Client: How do you grip a helical patch where greasy phenylalanines and leucines sit among glutamates and a lysine? My target is a bacterial polymerase nucleotidyl transferase domain-containing protein, and my minibinder has 86 residues.

The target sequence: MSVSQIKTKIKKQELFLKSEFRVKKIGVFGSYSRNEQKKRSDIDILVEFSEEPGLFKFLALEEFLSQILNAKVDLVMKSALKPHIGKMILKEVNYI

The starting binder: MSRARFLVEEFLEFAKEKAGISDEEIEKVRSIENEKEMLEAAMPLAEEVKKIFEKAESKFDNYAKAMVKLVKRFIKLLKKLLKELQ

Co-folded model of the target and the binder:
Amino acid sequence: MSVSQIKTKIKKQELFLKSEFRVKKIGVFGSYSRNEQKKRSDIDILVEFSEEPGLFKFLALEEFLSQILNAKVDLVMKSALKPHIGKMILKEVNYI
Amino acid sequence: MSRARFLVEEFLEFAKEKAGISDEEIEKVRSIENEKEMLEAAMPLAEEVKKIFEKAESKFDNYAKAMVKLVKRFIKLLKKLLKELQ
């Protein structure tokens, strides 16, 4: 699955993500954004919320994205990024 | 608050918002002060929430499938925590 296919699948859910999960911005980073993914690579997703969720709503979003992408999603909040690694991720993120 | 109570409280808010569990059922669990008894009361509520999403899952809804899987993971965690308390 390409980063373009990932973006298309998530984009189809845009209104649902905003209304149900308060997603403000969402993007792909990591191996998929660098086109270095392997057969079973996890999909790294960066998310910003307009209203930050509690633990179970965050985990529900991660699981929902895994279902629509048929792959394991590692969901990361931009607000939880450490400064140094966060700068690296933000340089490569492919926003949707 | 303890880690167990934190996890249960997060679940209760989720169950109210996403599964429509009544305030009465939520409060029955929330009001329990003994941690073991609280975890024991949370189990049947988690099973009820799972069944609610399982009914929606029969429609091949990716959202419902995600909710069932999440609640199954929580139930497994509750069983682990109860075993650790003897």

Consultant: You have to cover the nonpolar surface while accommodating the charges, here with the binder's first and fourth helices. Every structure and outcome I describe is a computer prediction, not a measurement.

Client: The binder's Phe11, in the first helix, rests against the target's Phe56. If we change phenylalanine 11 to tryptophan, do we lose affinity?

Consultant: No, we are predicted to gain it. Trp11 still meets the target's Phe56, probably covering it better with a larger ring, and the binder's Phe14 now reaches the target's Lys57. This mutant becomes the parent sequence.

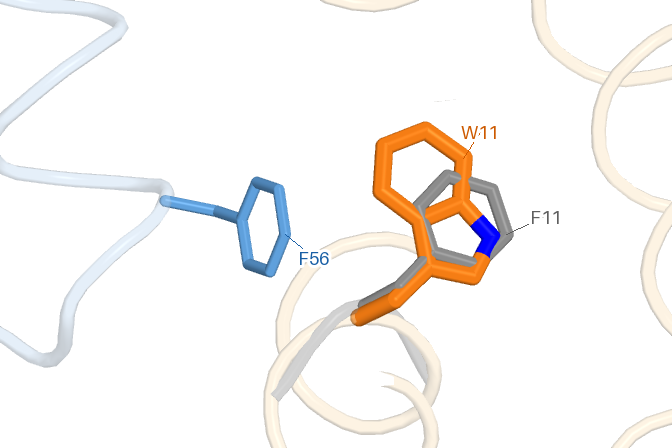
Phenylalanine 11 to tryptophan beside the target's Phe56, with the old side chain gray, the new one orange and target residues blue. Each close-up shows one of several predicted models, with close polar atoms joined by dashes; only those that persist from model to model count as bonds in the text.

Client: In the fourth helix, Tyr63 touches the target's Phe16, Glu20, Phe21 and Phe64, hydrogen bonding to Glu20, while Lys65 grazes the target's Gln67. With tyrosine 63 to asparagine and lysine 65 to asparagine, is the binder a weaker or stronger partner?

Consultant: Much weaker, it appears from the model, which cannot place it reliably. I suspect the loss of the ring among those phenylalanines, but the substitutions came together.

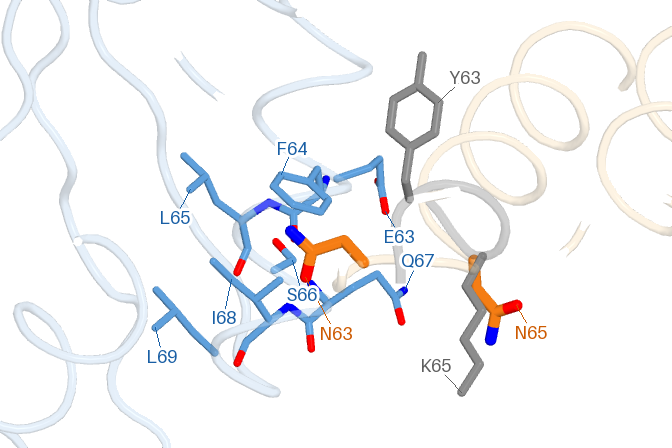
Tyrosine 63 to asparagine and lysine 65 to asparagine, overlaid on the parent's pose near the target's Glu63, Phe64, Gln67 and Ile68.

Client: Phe74, further along that helix, also touches the target's Phe56. Rate phenylalanine 74 to leucine: helps, hurts, or neutral?

Consultant: It hurts predicted binding. Leu74 keeps the contact and the binder's Leu7 joins in, but they probably cannot replace a broad aromatic face.

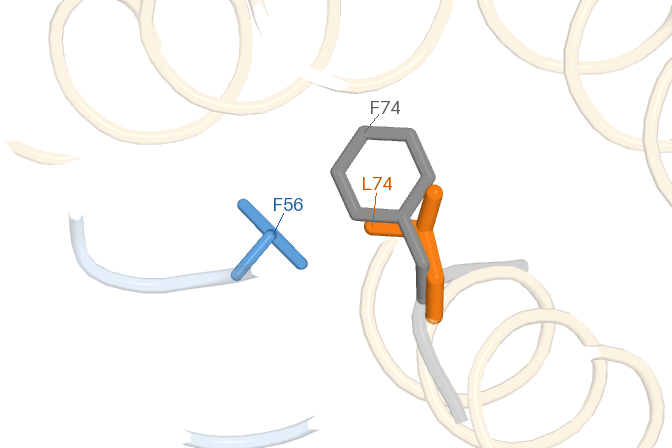
Phenylalanine 74 to leucine beside the target's Phe56.

Client: The binder's Ala66 lies against the target's Glu63 and Phe64. True or false: changing alanine 66 to valine loosens binding.

Consultant: True, it is predicted to bind far less tightly, with no dependable docked structure. A branched side chain may be too bulky where the helices approach so closely.

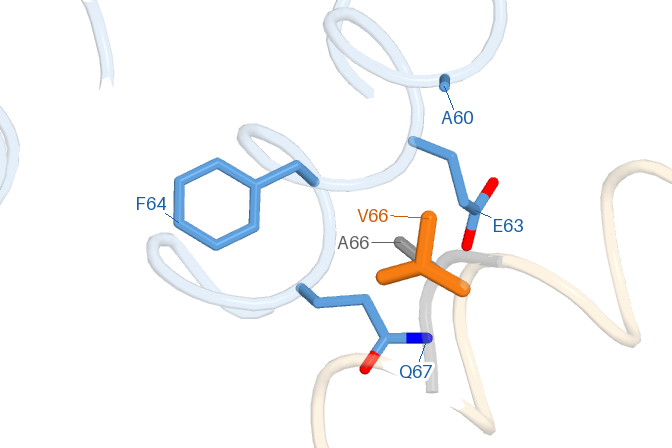
Alanine 66 to valine near the target's Ala60, Glu63, Phe64 and Gln67.

Client: Back to our Tyr63, with its phenylalanine neighbors and hydrogen bond. Does tyrosine 63 to methionine improve binding, or is it a liability?

Consultant: Neither; it's predicted to be neutral, so we keep tyrosine. Met63 touches the target's Phe16, Phe21 and Phe64. The hydrogen bond goes, as does our Lys69's salt bridge to the target's Glu63, suggesting that nonpolar coverage matters most here.

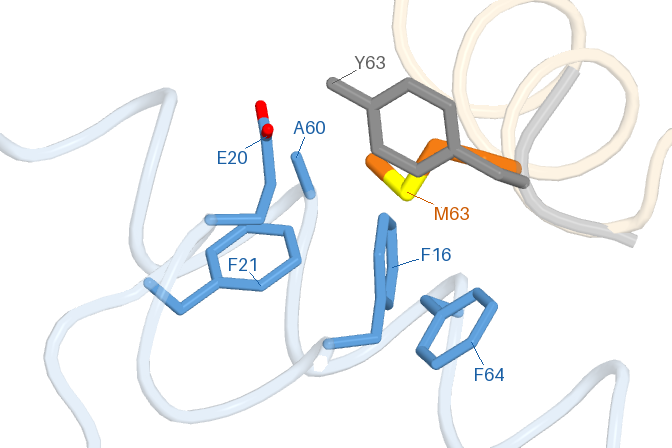
Tyrosine 63 to methionine among the target's Phe16, Glu20, Phe21 and Phe64.

Client: Lys18, in the first helix, forms a salt bridge and a backbone hydrogen bond with the target's Glu20, but lies against the target's like-charged Lys57. Our Lys69 pairs with the target's Glu63. If we change lysine 18 to glutamate and lysine 69 to threonine, do we lose affinity?

Consultant: No, the predicted gain is large, and this becomes the parent sequence. Glu18 takes over from our Glu17 in a salt bridge with the target's Lys57, though it sits near the target's negative Glu20. Thr69 touches the target's Glu63 without a salt bridge. Turning repulsion from that lysine into attraction may help, but neither substitution can be credited alone.

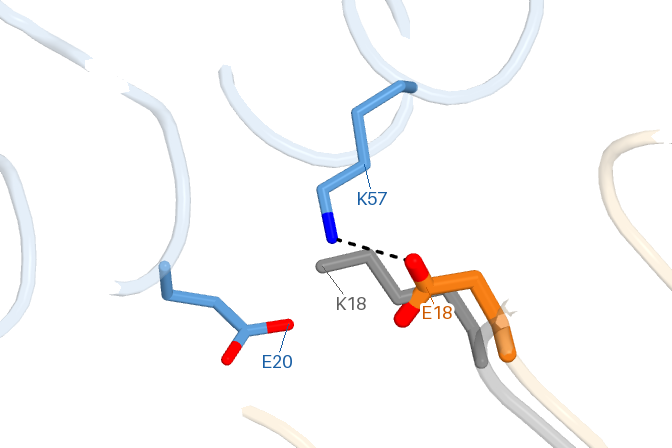
Lysine 18 to glutamate near the target's Glu20 and Lys57.

Client: Leu81, late in the fourth helix, makes no lasting contact with the target. Does leucine 81 to methionine give a weaker or stronger partner?

Consultant: Apparently neither, in the model. Met81 also stays clear of the target, which probably explains it. Leucine stays.

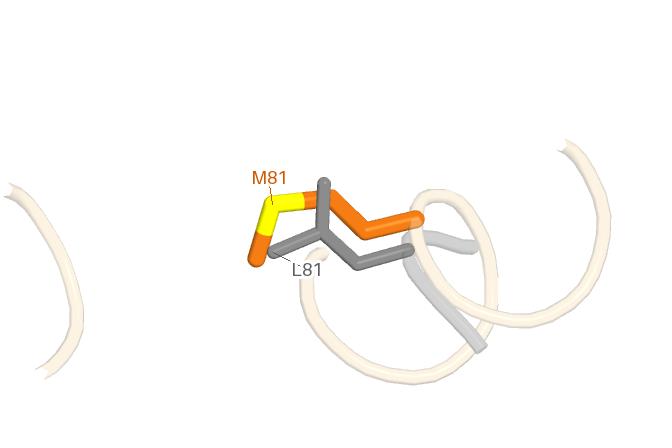
Leucine 81 to methionine, with no target residue near enough to draw.

Client: Our Glu10 hydrogen bonds to the backbone of the target's Leu55 and touches both it and Phe56, which our Phe74 also meets. Rate glutamate 10 to tyrosine together with phenylalanine 74 to tyrosine.

Consultant: The pair hurts predicted binding badly, leaving the docking uncertain. Losing the hydrogen bond or burying a hydroxyl could be responsible; this mutant cannot separate them.

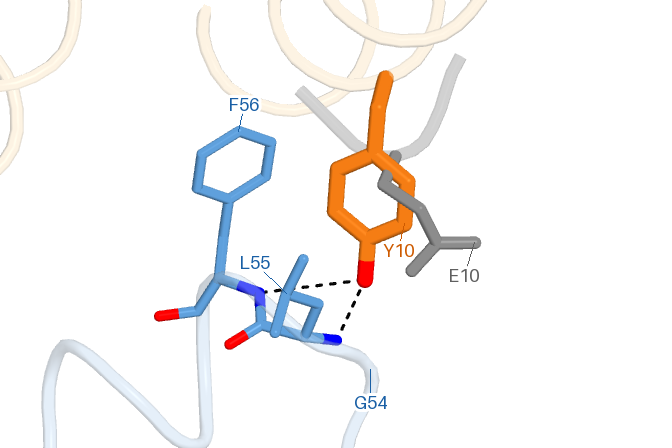
Glutamate 10 to tyrosine near the target's Gly54, Leu55 and Phe56.

Client: Our Phe74 still touches the target's Phe56 in the current parent sequence. True or false: phenylalanine 74 to leucine weakens binding in this background.

Consultant: True, and the predicted loss is now large. Again our Leu74 and Leu7 both reach that target ring, which seems to prefer an aromatic partner here.

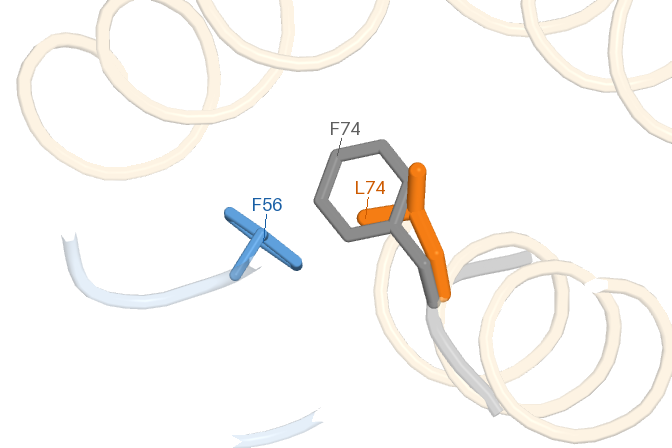
Phenylalanine 74 to leucine in the current parent sequence, beside the target's Phe56.

Client: Our Trp11 leans on that same ring. Does tryptophan 11 to valine improve binding, or is it a liability?

Consultant: It's a serious predicted liability, and no trustworthy complex emerges. Tryptophan over phenylalanine, with valine far behind, suggests this position needs reach and area.

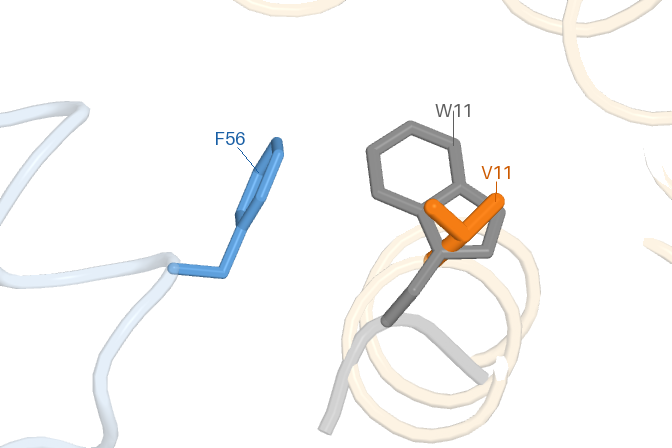
Tryptophan 11 to valine beside the target's Phe56.

Client: A helical turn along, our Phe14 contacts the target's Phe56 and Lys57. If we change phenylalanine 14 to valine, do we lose affinity?

Consultant: Yes, predicted affinity falls sharply, and the binder finds no clear placement. Valine is probably too short to fill the ring's space.

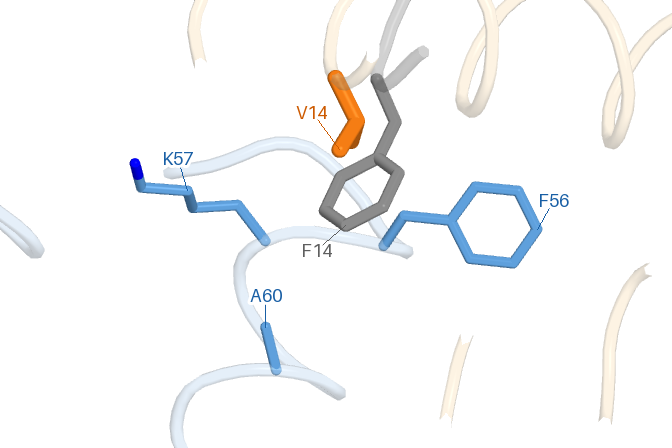
Phenylalanine 14 to valine near the target's Phe56, Lys57 and Ala60.

Client: For that same ring, between the target's Phe56 and Lys57, does phenylalanine 14 to tyrosine give a weaker or stronger partner?

Consultant: Weaker, the prediction indicates. Tyr14 keeps those contacts and adds the target's Ala60, which our Met67 stops touching. The hydroxyl may intrude on a nonpolar spot.

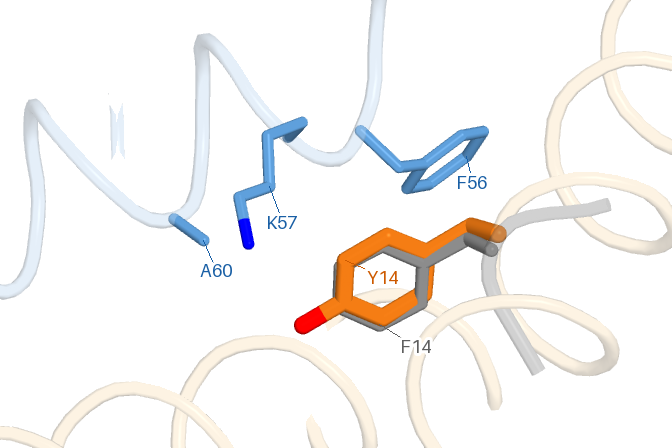
Phenylalanine 14 to tyrosine near the target's Phe56, Lys57 and Ala60.

Client: Our Phe14 does border a positive charge in the target's Lys57. Rate phenylalanine 14 to aspartate.

Consultant: It hurts greatly in the model, which settles on no binding arrangement. Any attraction to lysine is probably outweighed by losing the ring and putting a charge against the target's Phe56.

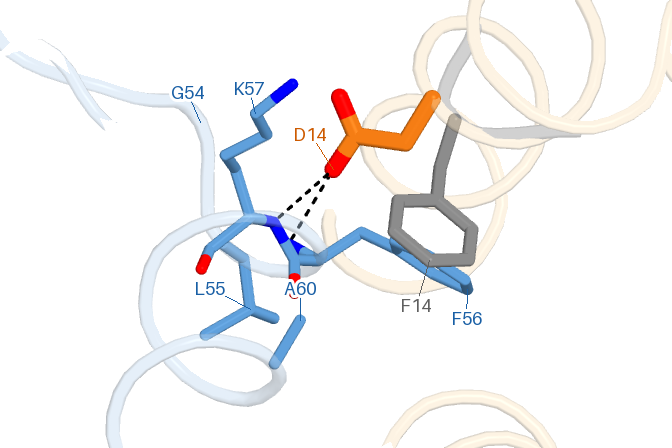
Phenylalanine 14 to aspartate near the target's Leu55, Phe56, Lys57 and Ala60.

Client: Asn62, early in the fourth helix, touches the target's Phe64, Gln67 and Ile68. True or false: asparagine 62 to proline loosens binding.

Consultant: False; it is predicted to bind more tightly and becomes the parent sequence. Pro62 keeps the target's Phe64 and Ile68 but leaves Gln67, and our Met67 leaves the target's Ala60. Proline's nonpolar ring probably suits those greasy neighbors, and it is often tolerated near a helix's start.

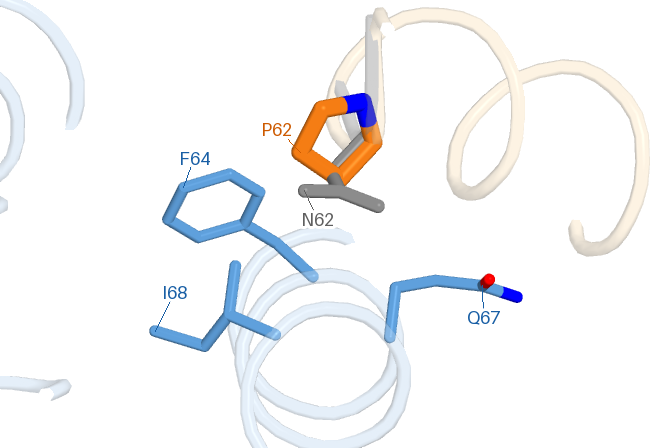
Asparagine 62 to proline near the target's Phe64, Gln67 and Ile68.

Client: Our Phe14 still touches the target's Phe56 and Lys57. Does phenylalanine 14 to tryptophan improve binding, or is it a liability?

Consultant: Neither; predicted binding is about level, so phenylalanine stays. Trp14 retains only the target's Phe56. Our Met67 regains the target's Ala60, while our Glu10 and Glu18 lose their packing against the target's Leu55 and Lys57, respectively. A large, mostly nonpolar ring seems sufficient.

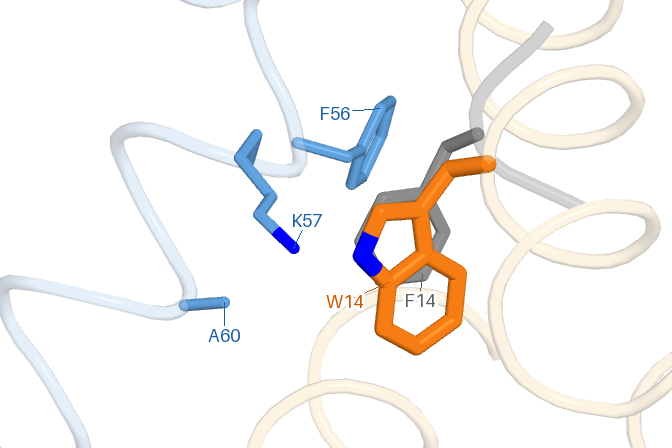
Phenylalanine 14 to tryptophan near the target's Phe56, Lys57 and Ala60.

Client: Our Ala66 remains against the target's Glu63 and Phe64. If we change alanine 66 to threonine, do we lose affinity?

Consultant: Yes, predicted affinity falls. Yet Thr66 adds contact with the target's Ala60 and hydrogen bonding to its Gln67, and our Tyr63 gains a hydrogen bond to the target's Lys57. Those gains don't explain the loss; as with valine, branching may crowd the interface.

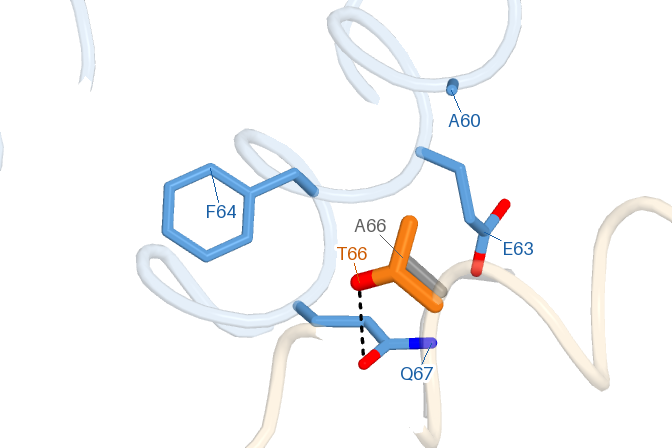
Alanine 66 to threonine near the target's Ala60, Glu63, Phe64 and Gln67.

Client: Our Tyr63 sits among the target's phenylalanines, hydrogen bonded to its Glu20. Does tyrosine 63 to glutamate give a weaker or stronger partner?

Consultant: Far weaker, by prediction. The new glutamate touches the target's Phe16 and Phe64, loses Phe21 and lies near the like-charged Glu20, though our Met67 regains the target's Ala60. Since methionine is tolerated, charge in this greasy pocket is the likely problem.

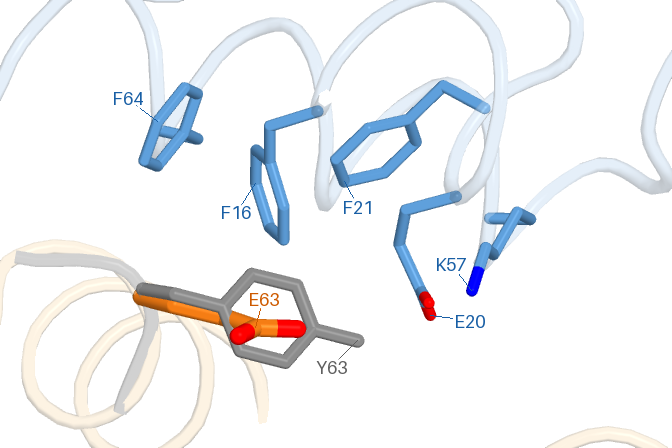
Tyrosine 63 to glutamate near the target's Phe16, Glu20, Phe21 and Phe64.

Client: Our Thr69 touches the target's Glu63, and our Leu70 nestles against its Phe56, Leu59 and Ala60. Rate threonine 69 to asparagine with leucine 70 to aspartate.

Consultant: Together they hurt predicted binding severely, with no convincing complex. Burying aspartate in place of leucine is the likelier cause, though it is not isolated.

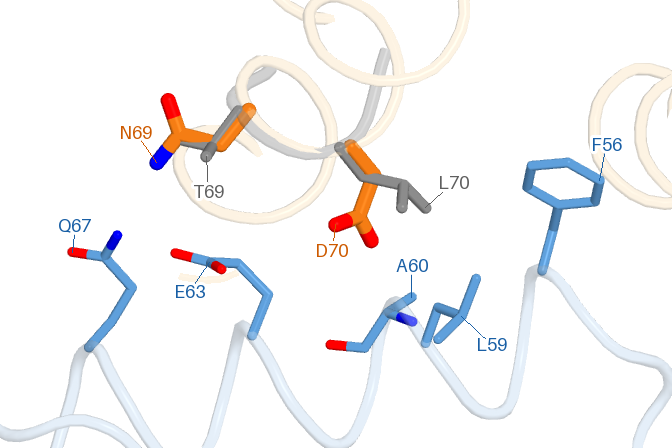
Threonine 69 to asparagine and leucine 70 to aspartate, overlaid on the parent's pose near the target's Phe56, Leu59, Ala60 and Glu63.

Client: Which design comes out best overall?

Consultant: The one carrying Trp11, Glu18, Pro62 and Thr69, predicted to bind far better than the start, with a confidently modelled interface.

Its sequence: MSRARFLVEEWLEFAKEEAGISDEEIEKVRSIENEKEMLEAAMPLAEEVKKIFEKAESKFDPYAKAMVTLVKRFIKLLKKLLKELQ

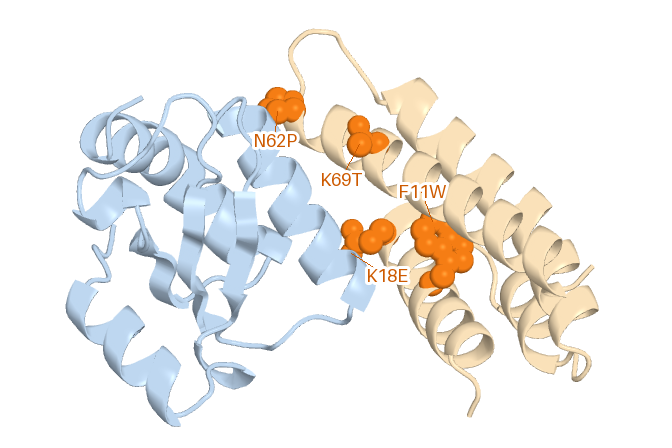
The final complex, with the target pale blue, the binder pale orange and side chains that differ from the start as orange spheres.

Client: So what does this target want from a binder?

Consultant: The predictions favor surrounding the target's Phe56 with aromatic rings: tryptophan at binder position 11, phenylalanine or tryptophan at 14, and phenylalanine at 74, with Leu70 alongside. For the target's Phe16, Phe21 and Phe64, they favor tyrosine or methionine at binder position 63, with proline at 62 reaching the target's Ile68 and a small alanine at 66.

At the edges, the best model has our Glu10 bonded to the backbone of the target's Leu55, our Glu18 paired with its Lys57, and our Thr69 and Arg73 against its Glu63, though none is tested alone. The predictions disfavor smaller replacements for the rings around the target's Phe56, a hydroxyl at binder position 14, branching at 66, and negative charge at 14, 63 and probably 70.